A tryptophan, next in sequence to a tyrosine, marks the binding site on this target, a bacterial four-helix bundle protein. Around it lie aliphatic side chains and a scattering of polar and charged ones.

The target sequence is: MNNKEFAKQLEVRTRLFGISVIKLSATLPNTIEGKVIRNQITKSGTSIGANYREANRSRSKKDFKNKIKISESEASETEYWLEIINDLNWVESKQLNTIIKEAKELLALFTSIANKL

The starting design, a 92-residue minibinder, is: MTNEEVAENAVAFLFKYHRRFGVDLEEVQELVAAAKRAYEAPDRNPEAQELFRWLRENLGGGSSAWARLSDEEFRRKYETLVEHIRRFAASQ

Every structure and outcome here is computed, and none has been confirmed by experiment.

The binder's first helix lays Val11 and Phe15 against the site, with Phe15 reaching target Trp81, while its Glu4, Glu8, Lys16 and Arg19 form salt bridges. Its second helix contributes Leu25, Gln29 and Lys36. All changes are in the binder, and each mutant derives from the best design so far, called the parent.

The E8D, Y17L, R19L mutant is predicted to bind far more loosely than the parent. In the first helix, Asp8 keeps the salt bridge to target Lys35 but no longer reaches target Ile32. Binder Leu19 gives up the bridges to target Glu83 and Asp87, and position 17 stays clear of the interface. Either loss could matter.

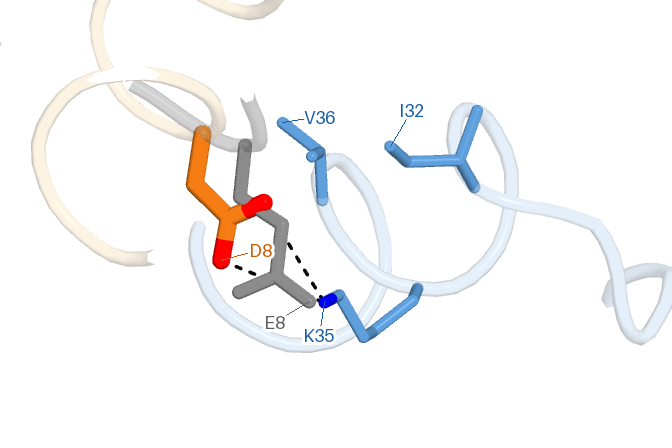
E8D is shown with target Ile32, Lys35 and Val36, the old side chain in gray, the new in orange and the target's residues in blue. Here and below, any dashes link polar atoms that lie close in one sampled model; a bond that most other predictions lack is treated as absent in the text.

Against the target, the L25D mutant is expected to perform far worse than the parent. Binder Leu25 rests on target Asp87 and Leu88. Aspartate forfeits that packing and brings a negative charge close to Asp87, so repulsion probably adds to the cost.

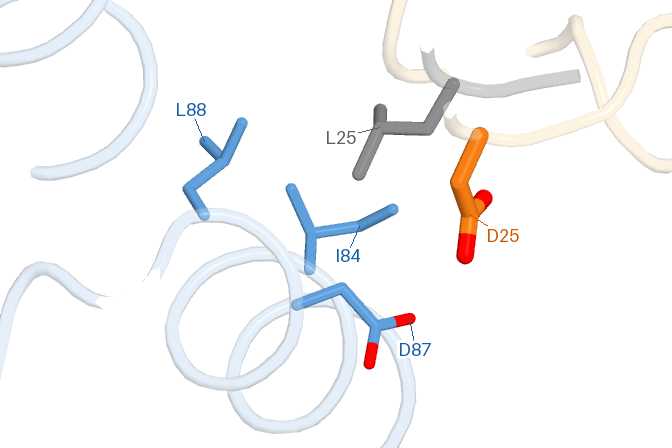
L25D is shown with target Ile84, Asp87 and Leu88.

For A7Y, V11L and L25W, the model indicates impaired binding. Binder Tyr7 lies against target Ile32 and hydrogen-bonds to target Glu33, but binder Leu11 loses Ile32, and binder Trp25 trades target Asp87 for Ile84. The added bulk may disturb the fit, though no single change can be blamed.

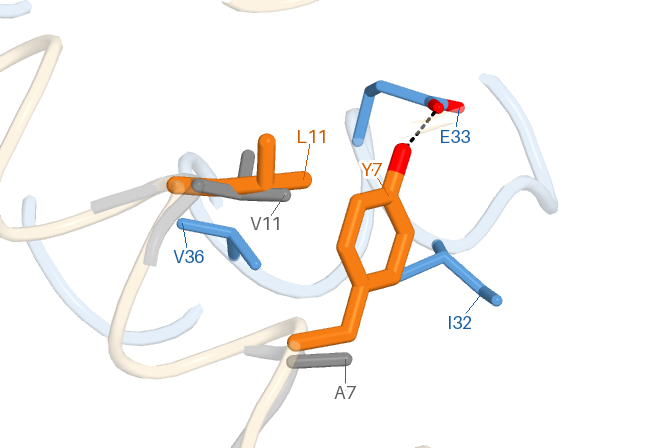
V11L and A7Y appear beside target Ile32, Glu33 and Val36.

The F15D, K16H, R19A mutant is computed to bind far more loosely, and the model cannot place it reliably. In the parent, these positions cover target Ile37, Tyr80, Trp81 and Ile84 and pair with nearby acids. Removing a ring and two positive charges while adding a carboxylate plausibly mismatches that surface.

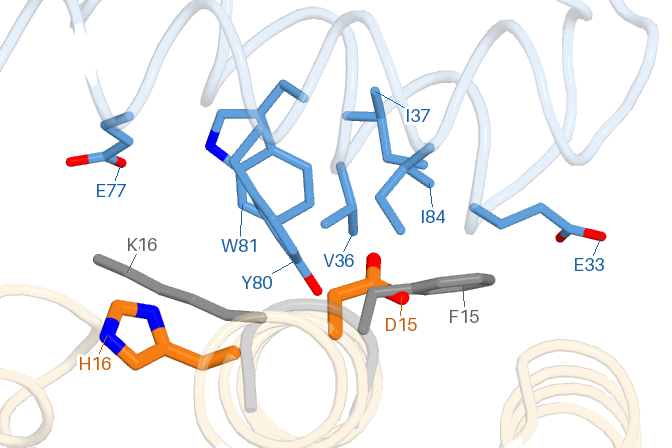
F15D and K16H are laid onto the parent's pose, near target Ile37, Glu77, Tyr80 and Trp81.

The A12I, Y17I, R19G mutant is predicted to perform on par with the parent, which is retained. Binder Ile12 settles against target Val36 and Gln40, which alanine only grazes, and position 17 again makes no lasting contact. Binder Gly19 loses the salt bridges but forms a backbone hydrogen bond to target Tyr80. Gains and losses may cancel.

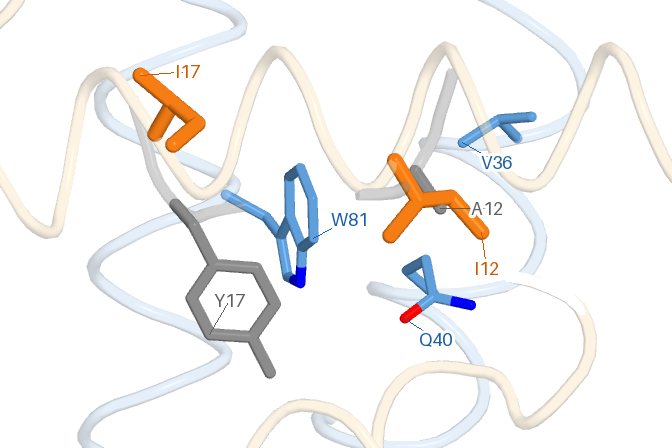
A12I and Y17I are drawn with target Val36, Gln40 and Trp81.

Modelling V11A gives greatly impaired binding. Binder Val11 spans target Ile32, Glu33 and Val36, whereas alanine reaches only Val36. The salt bridge from binder Lys36 to target Glu33 also disappears, suggesting that valine helps seat its neighbours.

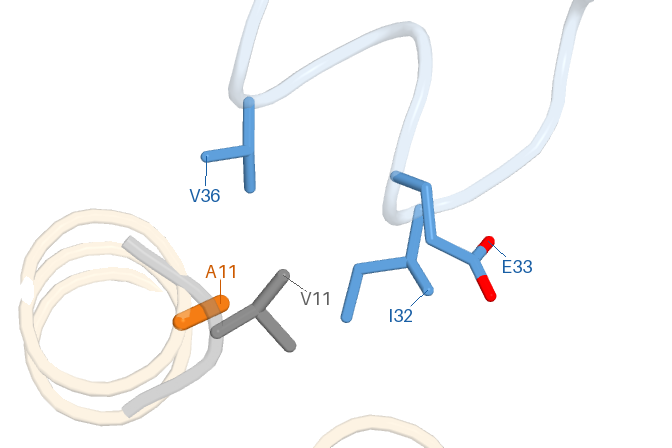
V11A is shown with target Ile32, Glu33 and Val36.

The E8L mutant is expected to bind more loosely than the parent. Leucine preserves the packing on target Ile32 and Val36 but cannot pair with target Lys35. A polar tip may suit a position so close to that charge.

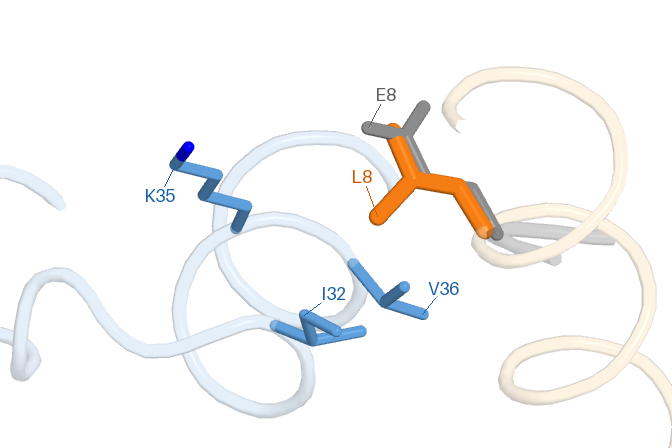
E8L appears beside target Ile32, Lys35 and Val36.

Against the target, L25M is computed to perform about as well as the parent, and is not carried forward. Methionine keeps contact with target Asp87 and Leu88 and adds Ile84. A flexible hydrophobic chain of similar size seems an adequate substitute.

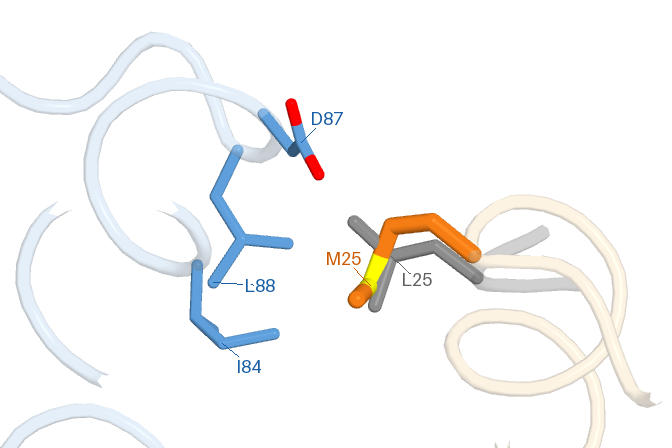
L25M is drawn with target Ile84, Asp87 and Leu88.

For L55A, R75E and E79R, predicted binding is essentially unaltered, and the parent stays. These positions, in the binder's third and fifth helices, make no sustained contact with the target before or after, which probably explains why even charge reversals pass unnoticed.

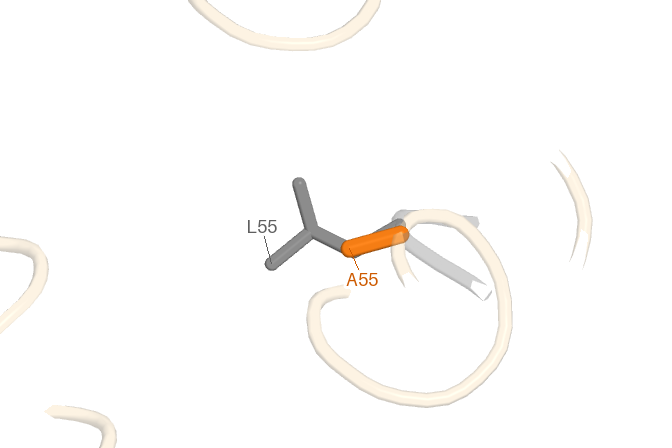
L55A is shown with no target residue near enough to draw.

The A12L mutant is predicted to bind far more tightly and becomes the parent. Where alanine, in the first helix, only brushes target Val36, Gln40 and Trp81, leucine packs against them, apparently filling spare room beside the indole ring. The earlier isoleucine did not pack on Trp81, although its companion changes cloud the comparison. In the new parent, binder Glu8 retains only target Val36, and binder Leu25 lies on target Ile84 and Asp87.

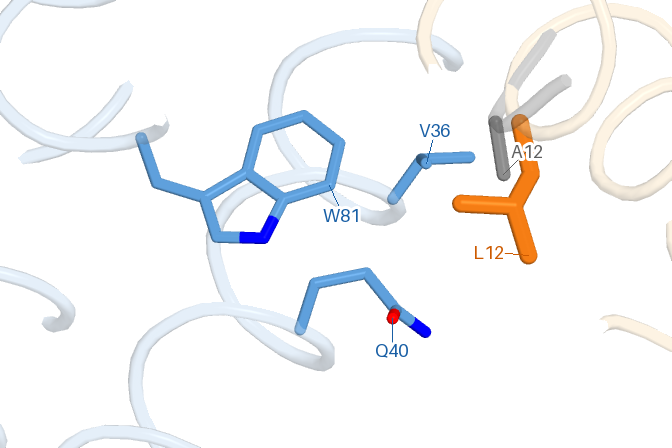
A12L is shown with target Val36, Gln40 and Trp81.

The E8Q, L12K, F15E mutant is expected to perform far worse than this parent. No dependable arrangement of the complex emerges, so its contacts are unknown. Binder Leu12 and Phe15 both pack against target Trp81 in the parent, and the cost of burying charges in their place is a likely explanation.

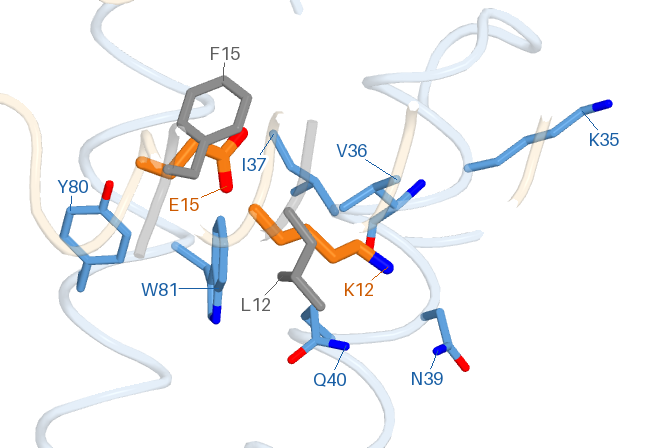
F15E and L12K are laid onto the parent's pose, near target Val36, Ile37, Tyr80 and Trp81.

The model reports impaired binding for L25F. Phenylalanine keeps leucine's partners and adds target Leu88, but binder Phe15 loses its hold on target Ile84. The rigid ring may gain its contact at a neighbour's expense.

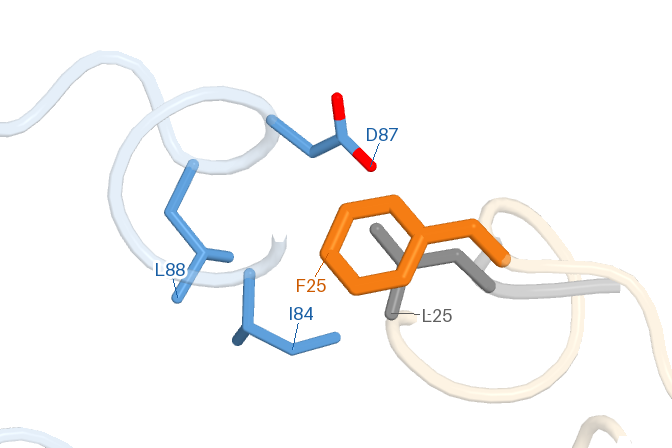
L25F appears beside target Ile84, Asp87 and Leu88.

The H18G, L25G, K36R mutant is computed to bind more loosely. Binder Gly18 lacks histidine's hydrogen bond and packing with target Tyr80, and binder Gly25 drops out of the interface. Binder Arg36 maintains the salt bridge to target Glu33 but leaves Ile32. The glycines, which can also destabilize helices, are plausible but unproven causes.

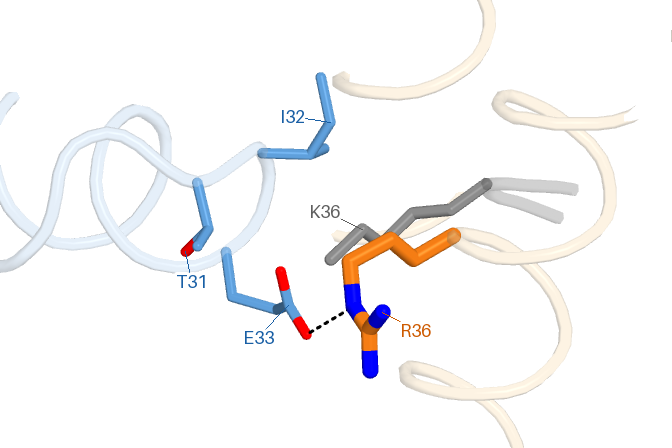
K36R is drawn with target Thr31, Ile32 and Glu33.

Against the target, F15I is predicted to perform far worse than the parent. Isoleucine still meets target Ile37 and Trp81 but misses Ile84, and the hydrogen bond from binder His18 to target Tyr80 is lost. Hydrophobicity alone appears insufficient without the ring's reach and shape.

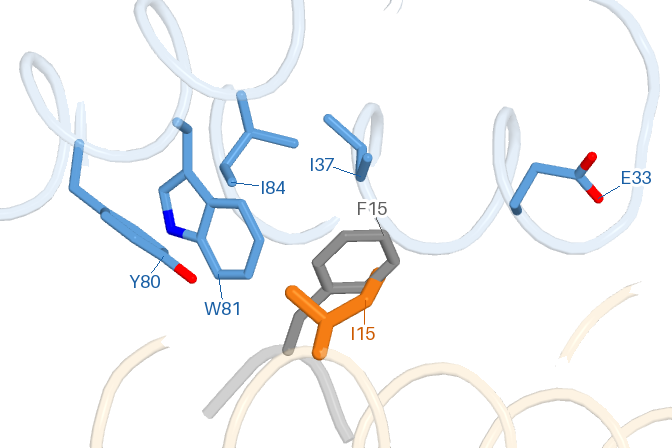
F15I is shown with target Ile37, Tyr80, Trp81 and Ile84.

For L12V, K16R and V32A, modelled binding is impaired. Binder Val12 keeps leucine's partners, and binder Arg16 adds contacts with target Gln40, Tyr80 and Trp81. However, Ala32 in the binder's second helix scarcely reaches target Glu33, and binder His18 loses its hydrogen bond. These mixed shifts do not clearly explain the result.

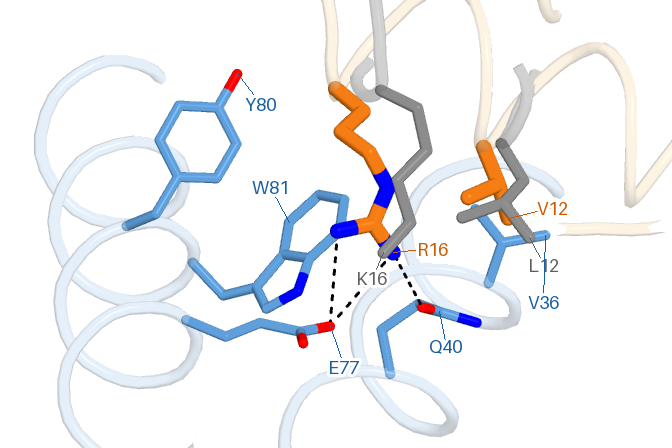
K16R and L12V appear with target Val36, Gln40, Glu77, Tyr80 and Trp81.

The E8Q, N9Q, P42V mutant is expected to bind more tightly and becomes the parent, with all three changes joining A12L. Binder Gln8 touches target Val36 just as glutamate does, while positions 9 and 42, in the first and second helices, remain off the interface. Binder Ala7 now rests on target Ile32, but the contacts leave the gain largely unexplained.

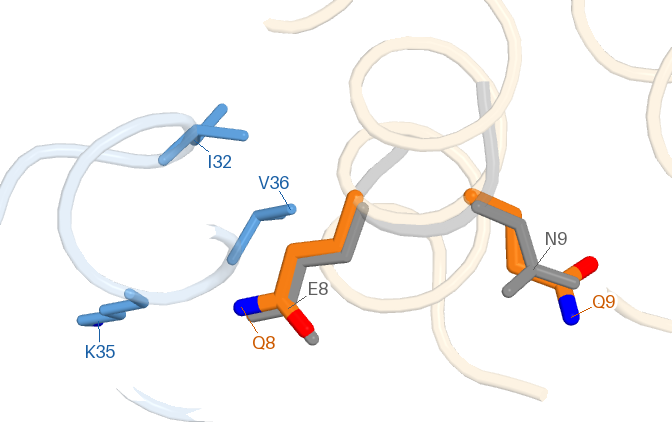
E8Q and N9Q are drawn with target Ile32, Lys35 and Val36.

The E4M mutant is computed to perform on par with the parent and is not kept. Near the start of the first helix, methionine exchanges a salt bridge with target Lys35 for packing on target Ile32. Binder Ala7 and Val11 both lose Ile32, so the exchange may merely redistribute contact.

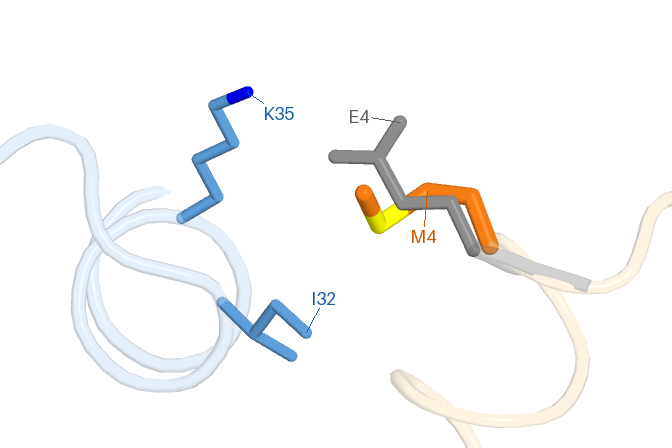
E4M is shown with target Ile32 and Lys35.

For R19F, Q29V and K36T, the prediction is impaired binding. Binder Phe19 stays on target Tyr80 but cannot form the salt bridge that arginine now makes with target Glu77. Binder Val29 keeps target Leu88, while binder Thr36 loses the bridge to target Glu33 and only skims Ile32. The combined loss of charge pairing may be responsible.

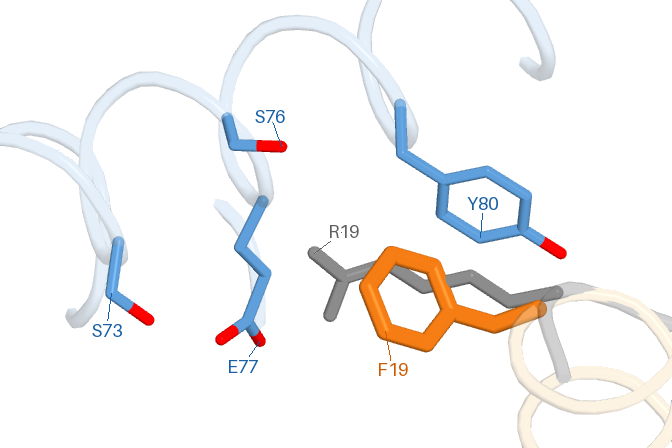
R19F appears beside target Ser73, Ser76, Glu77 and Tyr80.

The best design overall carries E8Q, N9Q, A12L and P42V. It is predicted to bind far better than the starting design, with a confidently modelled interface.

Its sequence is: MTNEEVAQQAVLFLFKYHRRFGVDLEEVQELVAAAKRAYEAVDRNPEAQELFRWLRENLGGGSSAWARLSDEEFRRKYETLVEHIRRFAASQ

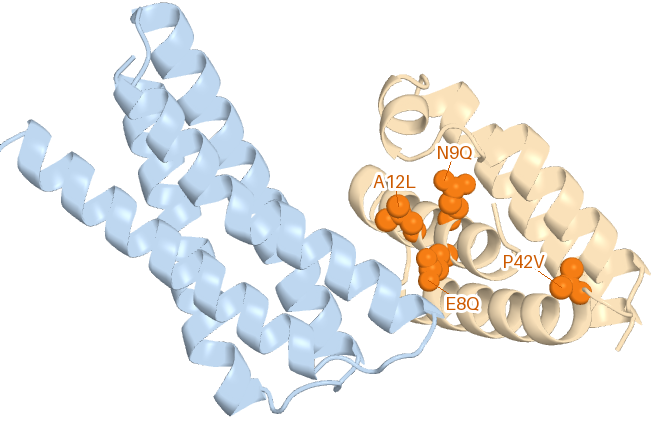
The whole final complex shows the target in pale blue, the binder in pale orange and the side chains that differ from the start as orange spheres.

Against this target, the predictions favor a hydrophobic ridge on the binder's first helix: Val11 against target Ile32, Glu33 and Val36, Leu12 against target Val36, Gln40 and Trp81, and the ring of Phe15 across target Ile37, Trp81 and Ile84. On the second helix, they favor leucine or methionine at position 25.

Around this core, the evidence comes mostly from combined changes and is less certain. It favors a long polar side chain at binder position 8, binder His18 against target Tyr80, and positive charges at binder positions 16, 19 and 36 facing target Glu77 and Glu33. The predictions disfavor charges in the ridge, smaller side chains at binder positions 11, 12 and 15, and either an acid or an aromatic ring at position 25.